Student: A tryptophan on a strand stands out at this site on a GCN5-related N-acetyltransferase from Haliscomenobacter.

Target sequence: MITFRTASPQDEAAIAQLHAESWQKHYRGIFSDEYLDQQVVKERAEVWAERFAHPLESRHLILAENEGQLCGFACIELNEDPVFGTLLDNLHVSSHVQGQGIGAQLMQRAAQLAEAQHPGIGFYLWVLEENHKARMFYELMGAIIQEAVPHDNPDGGTSMVCRCIWHRTADVYKR

Starting antibody Fv: VH: EVQLVESGGGLVQPGGSLRLSCAASGFTFGVGGMTWVRQAPGKGLEWVSVIWFLEGPFYADSVKGRFTISRHNSKNTLFLQMNSLRAEDTAVYYCARSQVKRGMNVWGQGTTVTVSS VL: DIQMTQSPSSLSASVGDRVTITCRASQSNSNGLNWYQQKPGKAPKLLIFADSKLQTGAPSRFSGSGSGTDFTLTISSLQPEDFATYYCQQSHGFLRLTFGQGTKLEIK

Modelled complex:
């Protein structure tokens, strides 16, 4: 049974691990093997340690658990962009439970929280242009590709990223 | 040509607020990171804050909770909202473009903030 | 907390001298160490990135070396325009950027 809840400080290590494992799996061939194999685990642990040590009121984490074990999370930054609204900063689901709609449920719950806090603004994310599966998922959820720009990757390389938008946050979860 | 130009510095009393701007030209704003670095009179460089394209903002401990970094990508402008200013915030404030493995390779000329009664 | 310690804090040298400046990080990291030059009244300028790579437009008399926690900036033959303050700096993933306290290089 999949359950959802707000993160607490005790979840830091599990979130960091899932984030790193997701990048190691899904960004293979986009980020360098050196970065993914030797750096990403420590880097993600450091990022999440900082985020939990110095929380922001605008940052919200929603977790998905399968029988008490973390299997997905979503991280949003409320009202992050004055034009595009709330940023979905992270959406990751464990490979062991993919195909059960957990990503859609996390994103919809995050959007519901965002709409409650900031009614009537937009919702957006960035996705690697080469991540065709993620792009398809967001477009099926109703996102529009608004622009594509180069991005300096954590491995020192450059990739194109697409801005995916919903004009209204509520469009993420309606229907 | 890539350029960064800071503005918004001035004289402000302790406890006051000030908003700095950094206008970027010659590159697509939002690629990589944008950084504020300050330098108090006669002192060394001190990192203040960074905002990364895909990672959100991070702050030095000395300014956390008082300063907010933000950007307006369509206007190629970076901001630093400084609240609850203290005398030790007196400095020249530089904006810089940051890249993860390449340091801060483009710098503005700086804008001066003086916090004094 | 990550700390960067430069040695010496100041140094006097003559044109033509070989100069070394050291930087010690309290922790190692994989993002590399960068070196900056700053002249009075000017913004800093990147000289060296990723420990030893020369930034485009920087003079070839500047070189960086070291690894782990101990790094060195070398000027092989000091020129009049090299009298400035030098800073080392590391990025620690996305989290923070840390500068050394600086080394002022003065004409003897």
């Amino acid at each position: 049974m999949i359950t959802f809840r707000t993160a607490s400080p005790q979840d830091e290590a599990a979130i960091a691990q899932l984030h790193a494992e997701s990048w190691q799996k899904h960004y293979r061939g986009i980020f360098s093997d050196e970065y993914l194999d030797q750096q990403v685990v420590k880097e993600r642990a450091e990022v999440w340690a900082e985020r939990f040590a110095h929380p922001l009121e605008s940052r919200h984490l929603i977790l998905a658990e399968n029988e008490g074990q973390l299997c997905g999370f979503a991280c949003i930054e409320l009202n992050e962009d004055p034009v595009f609204g709330t940023l979905l900063d992270n959406l990751h689901v464990s490979s062991h439970v993919q195909g059960q709609g957990i990503g859609a449920q996390l994103m919809q719950r995050a959007a519901q929280l965002a709409e409650a806090q900031h009614p009537g603004i937009g919702f957006y994310l960035w996705v690697l242009e080469e991540n065709h599966k993620a792009r398809m998922f967001y477009e099926l959820m109703g996102a529009i590709i608004q622009e594509a720009v180069p991005h300096d990757n954590p491995d020192g390389g450059t990739s194109m990223v697409c801005r995916c938008i919903w004009h209204r946050t509520a469009d993420v979860y309606k229907r | 040509e890539v350029q960064l130009v800071e503005s918004g510095g001035g004289l402000v009393q302790p406890g006051g607020s000030l908003r700095l701007s950094c206008a970027a030209s010659g590159f697509t704003f939002g690629v990589g990171g944008m950084t504020w670095v300050r330098q108090a009179p006669g002192k060394g460089l001190e990192w203040v804050s960074v905002i990364w394209f895909l990672e959100g903002p991070f702050y030095a401990d000395s300014v956390k909770g008082r300063f907010t970094i933000s950007r307006h990508n369509s206007k190629n402008t970076l901001f630093l909202q400084m609240n609850s200013l203290r005398a030790e915030d007196t400095a020249v404030y530089y904006c810089a473009r940051s890249q993860v493995k390449r340091g801060m390779n483009v710098w503005g000329q700086g804008t001066t903030v003086t916090v004094s009664s | 907390d990550i700390q960067m310690t430069q040695s010496p804090s100041s140094l006097s040298a003559s044109v033509g001298d070989r100069v070394t400046i050291t930087c010690r990080a309290s922790q190692s990291n994989s993002n590399g160490l960068n070196w900056y030059q700053q002249k009075p009244g000017k913004a800093p300028k990147l000289l060296i990135f990723a420990d030893s790579k020369l930034q485009t437009g920087a003079p070839s008399r500047f070189s960086g070396s070291g690894s782990g926690t101990d790094f060195t900036l070398t000027i092989s033959s000091l020129q009049p325009e090299d009298f400035a303050t030098y800073y080392c700096q590391q990025s620690h993933g996305f989290l923070r950027l840390t500068f050394g306290q600086g080394t002022k290089l003065e004409i003897k």

How does the antibody meet it?

Tutor: That is Trp126, which lies with His151 against H:Phe53 and H:Leu54. H: and L: mark the heavy and light chains, each numbered sequentially, and target residues have no prefix. CDR-H3 meets the stretch from Asp152 to Gly156, while CDR-L3 rests on the helix bearing Glu43, Val47 and Glu50. These structures and all effects on binding are computed rather than measured, so they may be mistaken.

Student: H:Val100 in CDR-H3 rests on Pro154. What does H:Val100→Leu do?

Tutor: Predicted binding is weaker than for the starting design. Leucine only grazes Asp152, Asn153 and Pro154, so the longer side chain seems to fit poorly here.

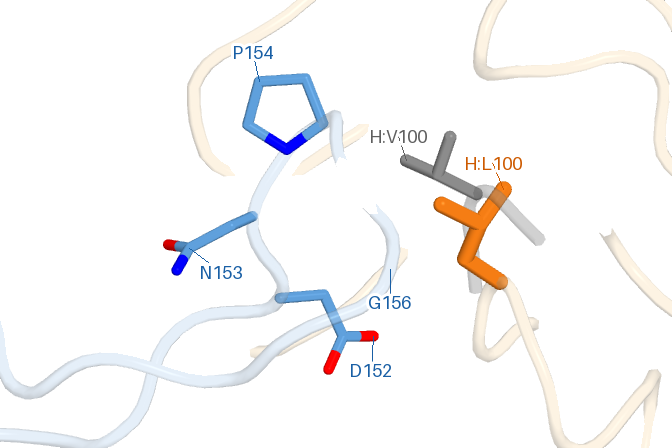
H:Val100→Leu, with the old side chain gray, the new one orange, and target Asp152, Asn153, Pro154 and Gly156 blue. Only one of the repeated predictions is pictured each time, with dashes for its possible hydrogen bonds; the discussion ignores those that don't recur across predictions.

Student: H:Gly32 brushes Asp152, and H:Glu55 forms salt bridges with Arg44 and Arg51. What about H:Gly32→Leu/H:Glu55→Ala?

Tutor: That is a large predicted loss. The mutant cannot be placed reliably, so its contacts are unknown. Removing the charge or crowding CDR-H1 could each be responsible.

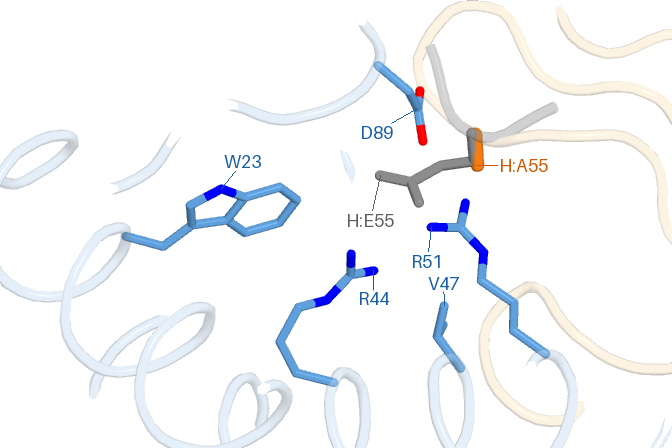
H:Glu55→Ala, overlaid on the earlier pose, near target Trp23, Arg44 and Arg51.

Student: And H:Val100→Thr, back at the Pro154 contact?

Tutor: It is predicted to strengthen binding, and this mutant becomes the current lead. Threonine sits against Pro154 and Gly156 and hydrogen-bonds to Asp152 through both backbone and side chain. It probably helps by keeping valine's shape while offering a hydroxyl to the aspartate.

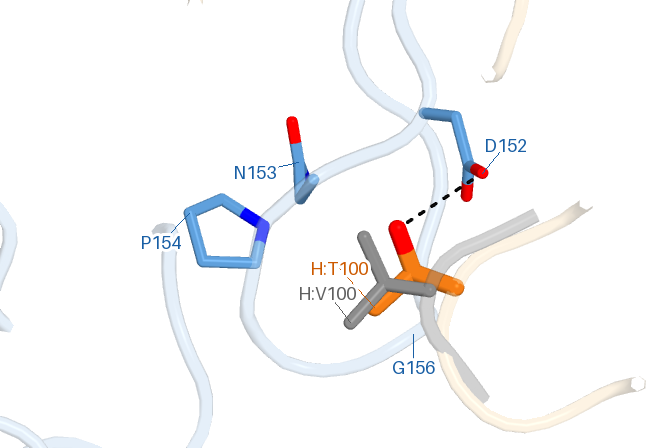
H:Val100→Thr beside target Asp152, Pro154 and Gly156.

Student: Next door, H:Gln99 hardly reaches Asp152. What happens with H:Gln99→Arg?

Tutor: Predicted binding is about the same, so the current lead keeps glutamine. Arginine lies against Asp152 and forms a salt bridge, but that pairing brings no clear benefit in this mutant.

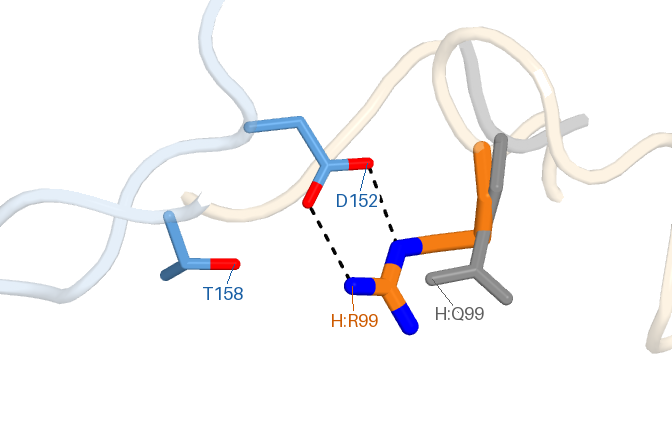
H:Gln99→Arg with target Asp152 and Thr158.

Student: H:Thr100 bonds to Asp152, while L:His92 has no lasting contact. How does H:Thr100→Asn/L:His92→Trp fare?

Tutor: Predicted binding is weaker. Asparagine bonds to the Asn153 backbone instead, and tryptophan finds no regular partner. The antibody shifts: L:Phe94 gains contacts, but H:Phe53 leaves His151 and Val161, and H:Phe58 leaves Glu50. Losing the Asp152 bonds may matter, though either change could cause the shift.

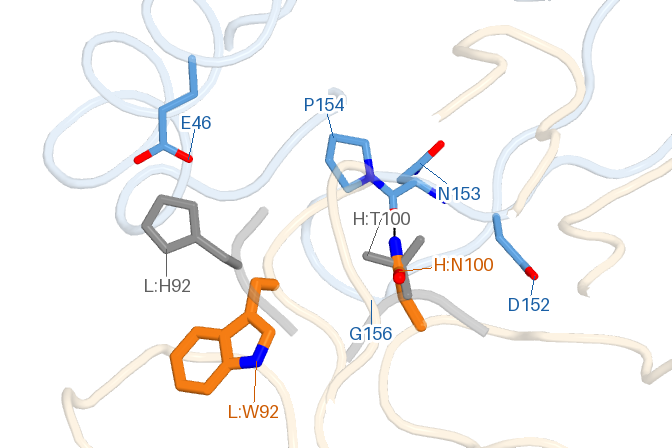
H:Thr100→Asn/L:His92→Trp with target Glu46, Asp152, Asn153 and Pro154.

Student: H:Val31 in CDR-H1 touches Pro150 and Asp152, and H:Phe58 in CDR-H2 touches Glu50. What of H:Val31→Met/H:Phe58→Ala?

Tutor: Predicted binding is essentially unchanged, and neither change is kept. Methionine reaches Pro150, His151 and Thr158, while alanine loses touch with the target. H:Pro57 picks up contacts as H:Lys64 loses its salt bridge to Glu50, so gains and losses may cancel.

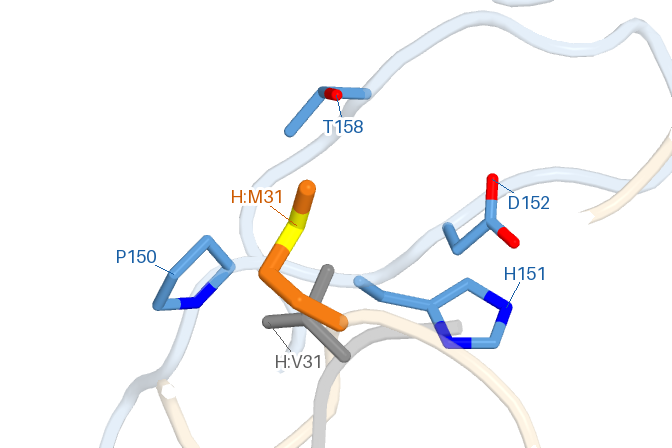
H:Val31→Met among target Pro150, His151, Asp152 and Thr158.

Student: H:Leu54 meets Trp126 and His151, and L:Leu95 meets Glu46, Val47 and Glu50. What follows from H:Leu54→Met/L:Leu95→Ile?

Tutor: A predicted gain, so both join H:Thr100 in the current lead. Each keeps the same partners. Flexible methionine may settle better against the aromatic rings, or isoleucine against the helix, but their contributions cannot be separated.

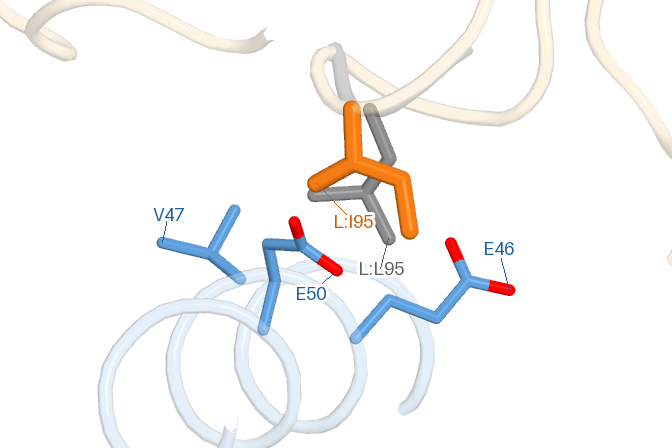
L:Leu95→Ile against target Glu46, Val47 and Glu50.

Student: H:Val31 now touches Pro150, His151 and Asp152, and L:Phe94 touches Glu43, Val47 and Pro154. What about H:Val31→Leu/L:Phe94→Tyr?

Tutor: The pair is predicted to weaken binding. Leucine keeps a backbone hydrogen bond to Asp152, but its packing moves to Val149 and Pro150. Tyrosine retains the ring's partners, while H:Glu55 loses its backbone bond to Arg51. Either leucine's shape or the added hydroxyl may be unwelcome.

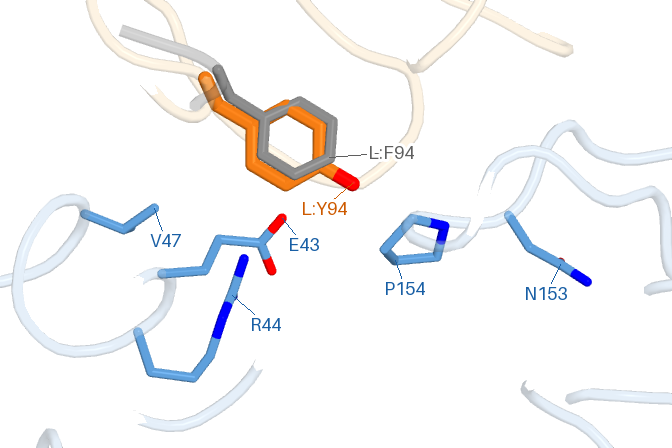
L:Phe94→Tyr near target Glu43, Val47 and Pro154.

Student: H:Lys101 in CDR-H3 hydrogen-bonds to Gln39 and lies along Asp155. What does H:Lys101→Thr do?

Tutor: Predicted binding is much weaker. Threonine loses both contacts and merely skims Pro154 and Gly156, and the H:Glu55 bond to Arg51 goes too. Lysine's reach probably matters, as may its positive charge near Asp155.

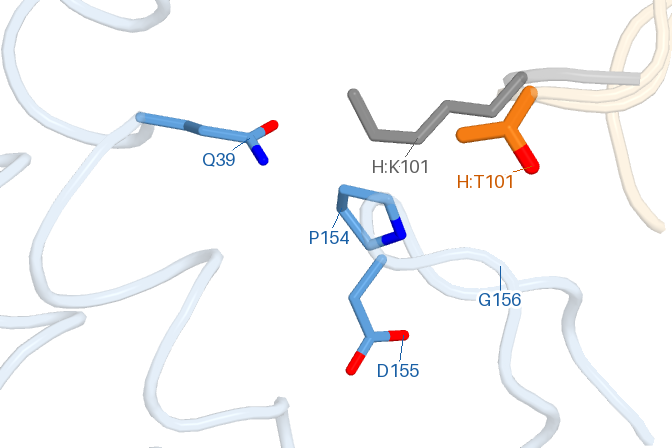
H:Lys101→Thr with target Gln39, Pro154, Asp155 and Gly156.

Student: H:Thr100 bonds to Asp152, and L:Gly93 just brushes Glu46. How about H:Thr100→Val/L:Gly93→Asn?

Tutor: This is a predicted loss. Valine touches Asp152 and Pro154 without the hydrogen bonds, while asparagine meets Glu43 and bonds to Glu46. The result fits the earlier preference for threonine, although replacing glycine may also cost something.

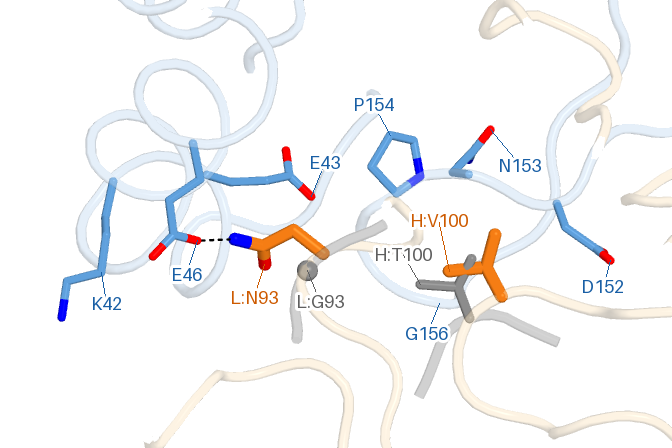
H:Thr100→Val/L:Gly93→Asn with target Glu43, Glu46, Asp152 and Pro154.

Student: L:Phe94 spans the helix and Pro154, and L:Ile95 rests on Glu46, Val47 and Glu50. What comes of L:Phe94→Met/L:Ile95→Pro?

Tutor: It is predicted to weaken binding greatly. Methionine leaves the helix and scarcely reaches Pro154, whereas proline keeps isoleucine's partners. The missing ring is a plausible cause, but proline could also strain the loop.

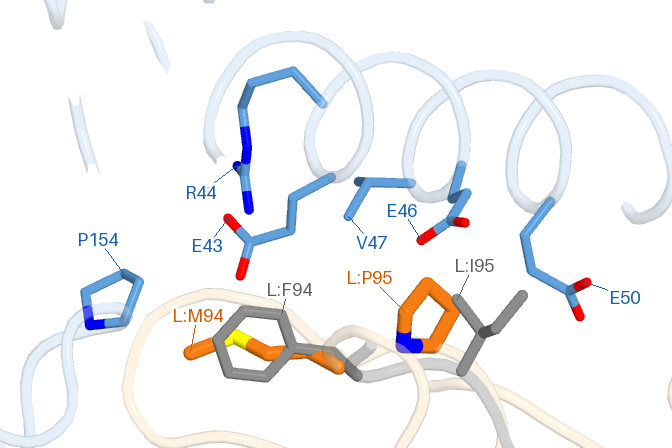
L:Phe94→Met/L:Ile95→Pro beside target Glu43, Glu46, Val47, Glu50 and Pro154.

Student: Given its faint contact with Glu46, what happens to L:Gly93 with the single change L:Gly93→Arg?

Tutor: Predicted binding is weaker. Arginine bonds to the Asp152 backbone and lies against Pro154, so the contacts do not explain the loss. Perhaps this loop needs glycine's small size or backbone freedom, which would also fit the asparagine mutant.

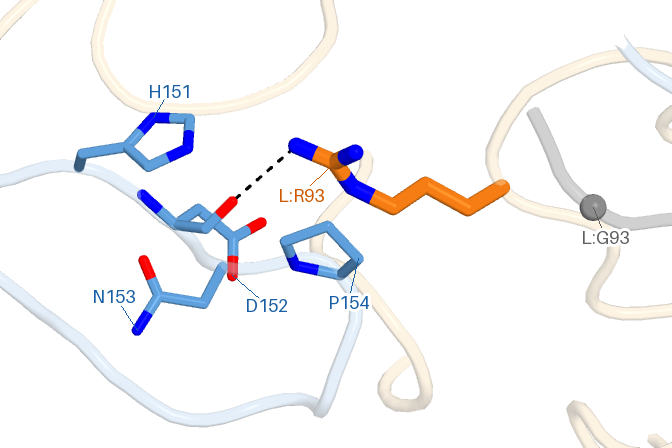
L:Gly93→Arg, with the old antibody overlaid on the new pose, near target Asp152 and Pro154.

Student: And H:Lys101→Arg/L:Phe94→Tyr, where lysine meets Gln39 and Asp155, and phenylalanine meets Glu43, Val47 and Pro154?

Tutor: Together they give a predicted loss. Arginine preserves lysine's contacts, but tyrosine holds only Pro154. Both mutants carrying this tyrosine fare worse, which casts suspicion on its hydroxyl, though neither isolates it.

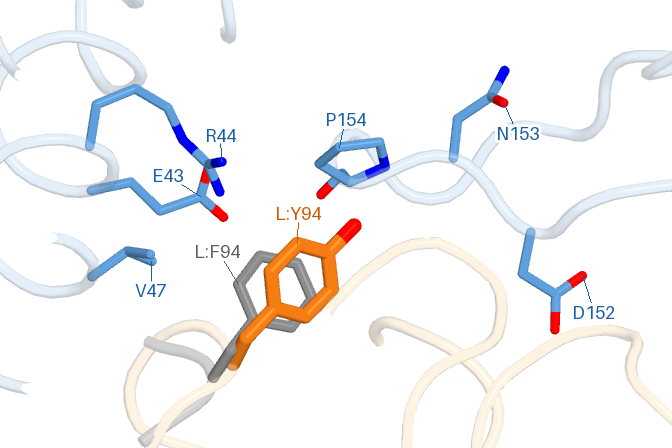
L:Phe94→Tyr with target Glu43, Val47, Asp152 and Pro154.

Student: L:Ile95 sits on Glu46, Val47 and Glu50. What does L:Ile95→Tyr bring?

Tutor: A large predicted loss. Tyrosine touches the same residues, so the contacts alone give no explanation. A bulky aromatic ring probably suits this patch of helix less well than leucine or isoleucine does.

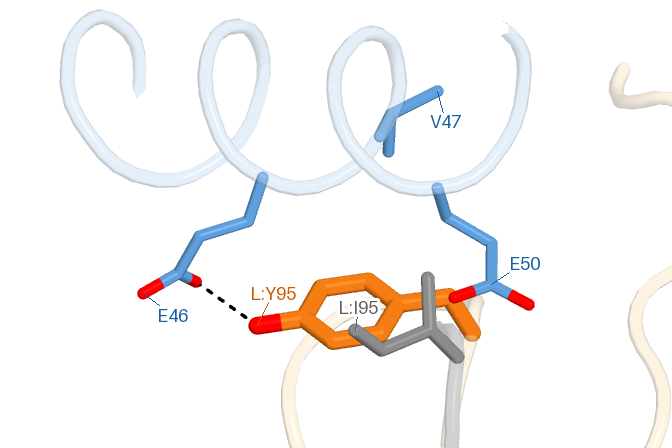
L:Ile95→Tyr against target Glu46, Val47 and Glu50.

Student: H:Thr28 has no persistent contact in the current lead, while H:Lys101 reaches Gln39 and Asp155. What about H:Thr28→Ser/H:Lys101→Val?

Tutor: Predicted binding is weaker. Serine also stays clear of the target, and valine only grazes Gly156. The threonine mutant at H:101 suggests that losing the long, charged side chain is again the cause.

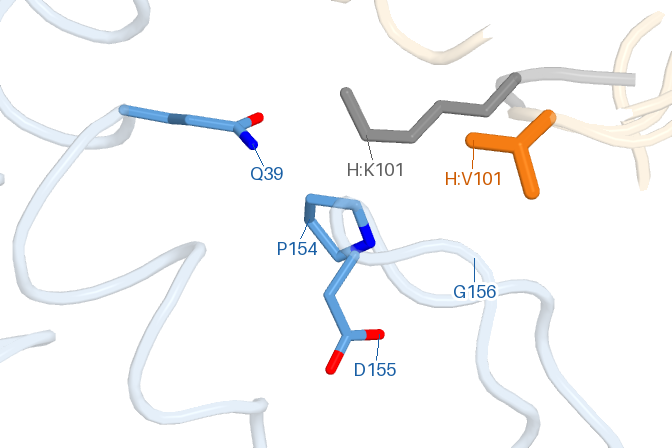
H:Lys101→Val near target Gln39, Asp155 and Gly156.

Student: H:Glu55 has a salt bridge to Arg44 and a backbone bond to Arg51, and H:Gln99 skims Asp152. How does H:Glu55→Asn/H:Gln99→Lys do?

Tutor: It is predicted to weaken binding. Asparagine keeps the Arg51 bond but offers Arg44 only a neutral hydrogen bond, and H:Met54 comes off Trp126. Lysine hardly touches Asp152. The lost charge pair is a likely contributor, though it is not tested alone.

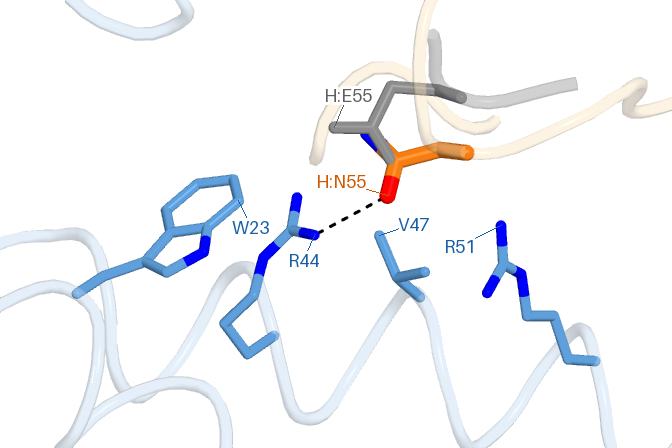
H:Glu55→Asn among target Trp23, Arg44, Val47 and Arg51.

Student: H:Gln99 still only brushes Asp152. What does H:Gln99→Arg do in the current lead?

Tutor: Here predicted binding is stronger, and the change is kept. Arginine lies against Asp152 and forms a salt bridge, just as it does in the earlier, neutral mutant. H:Met54 and L:Ile95 are now present and may seat the antibody so that the pairing pays off, but arginine's own contacts do not explain the difference.

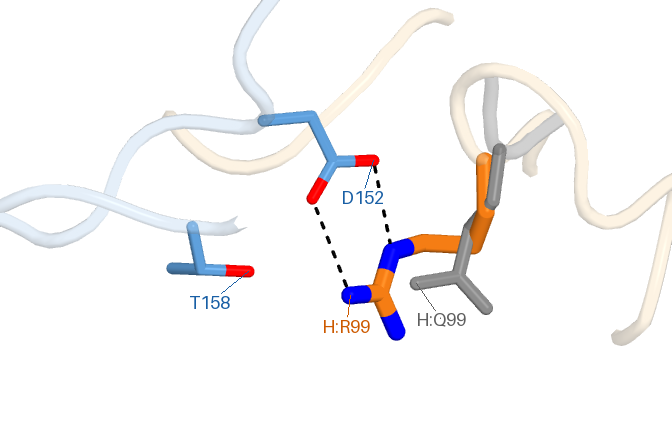
H:Gln99→Arg beside target Asp152 and Thr158.

Student: Which design comes out best overall?

Tutor: The one carrying H:Leu54→Met/H:Gln99→Arg/H:Val100→Thr/L:Leu95→Ile. Its predicted binding is much stronger than at the start, and its interface is modelled with confidence.

Its sequence is: VH: EVQLVESGGGLVQPGGSLRLSCAASGFTFGVGGMTWVRQAPGKGLEWVSVIWFMEGPFYADSVKGRFTISRHNSKNTLFLQMNSLRAEDTAVYYCARSRTKRGMNVWGQGTTVTVSS VL: DIQMTQSPSSLSASVGDRVTITCRASQSNSNGLNWYQQKPGKAPKLLIFADSKLQTGAPSRFSGSGSGTDFTLTISSLQPEDFATYYCQQSHGFIRLTFGQGTKLEIK

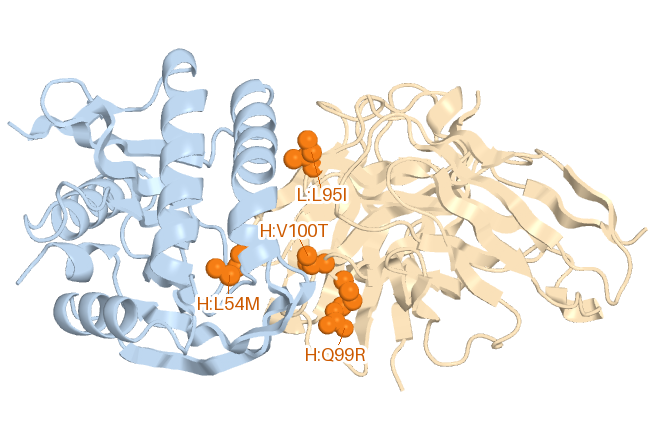
The final complex, with the target pale blue, the antibody pale orange, and side chains that differ from the start as orange spheres.

Student: So what does this target want from a binder?

Tutor: The predictions favor a polar, positively charged CDR-H3: threonine at H:100 to hydrogen-bond with Asp152, lysine at H:101 to reach Gln39 and Asp155, and, alongside the other retained changes, arginine at H:99. Along the helix, they favor phenylalanine at L:94, isoleucine at L:95 and an acid at H:55 facing Arg44, while H:Lys64 and L:Arg96 pair with Glu50. Hydrophobic H:Phe53 and H:Met54 cover Trp126 and His151, although the methionine's benefit is seen only together with L:Ile95.

They argue against short side chains at H:101, leucine at H:100, tyrosine at L:95 and replacing L:Gly93. On the less direct evidence of paired changes, they also discourage neutralizing H:Glu55 or replacing L:Phe94.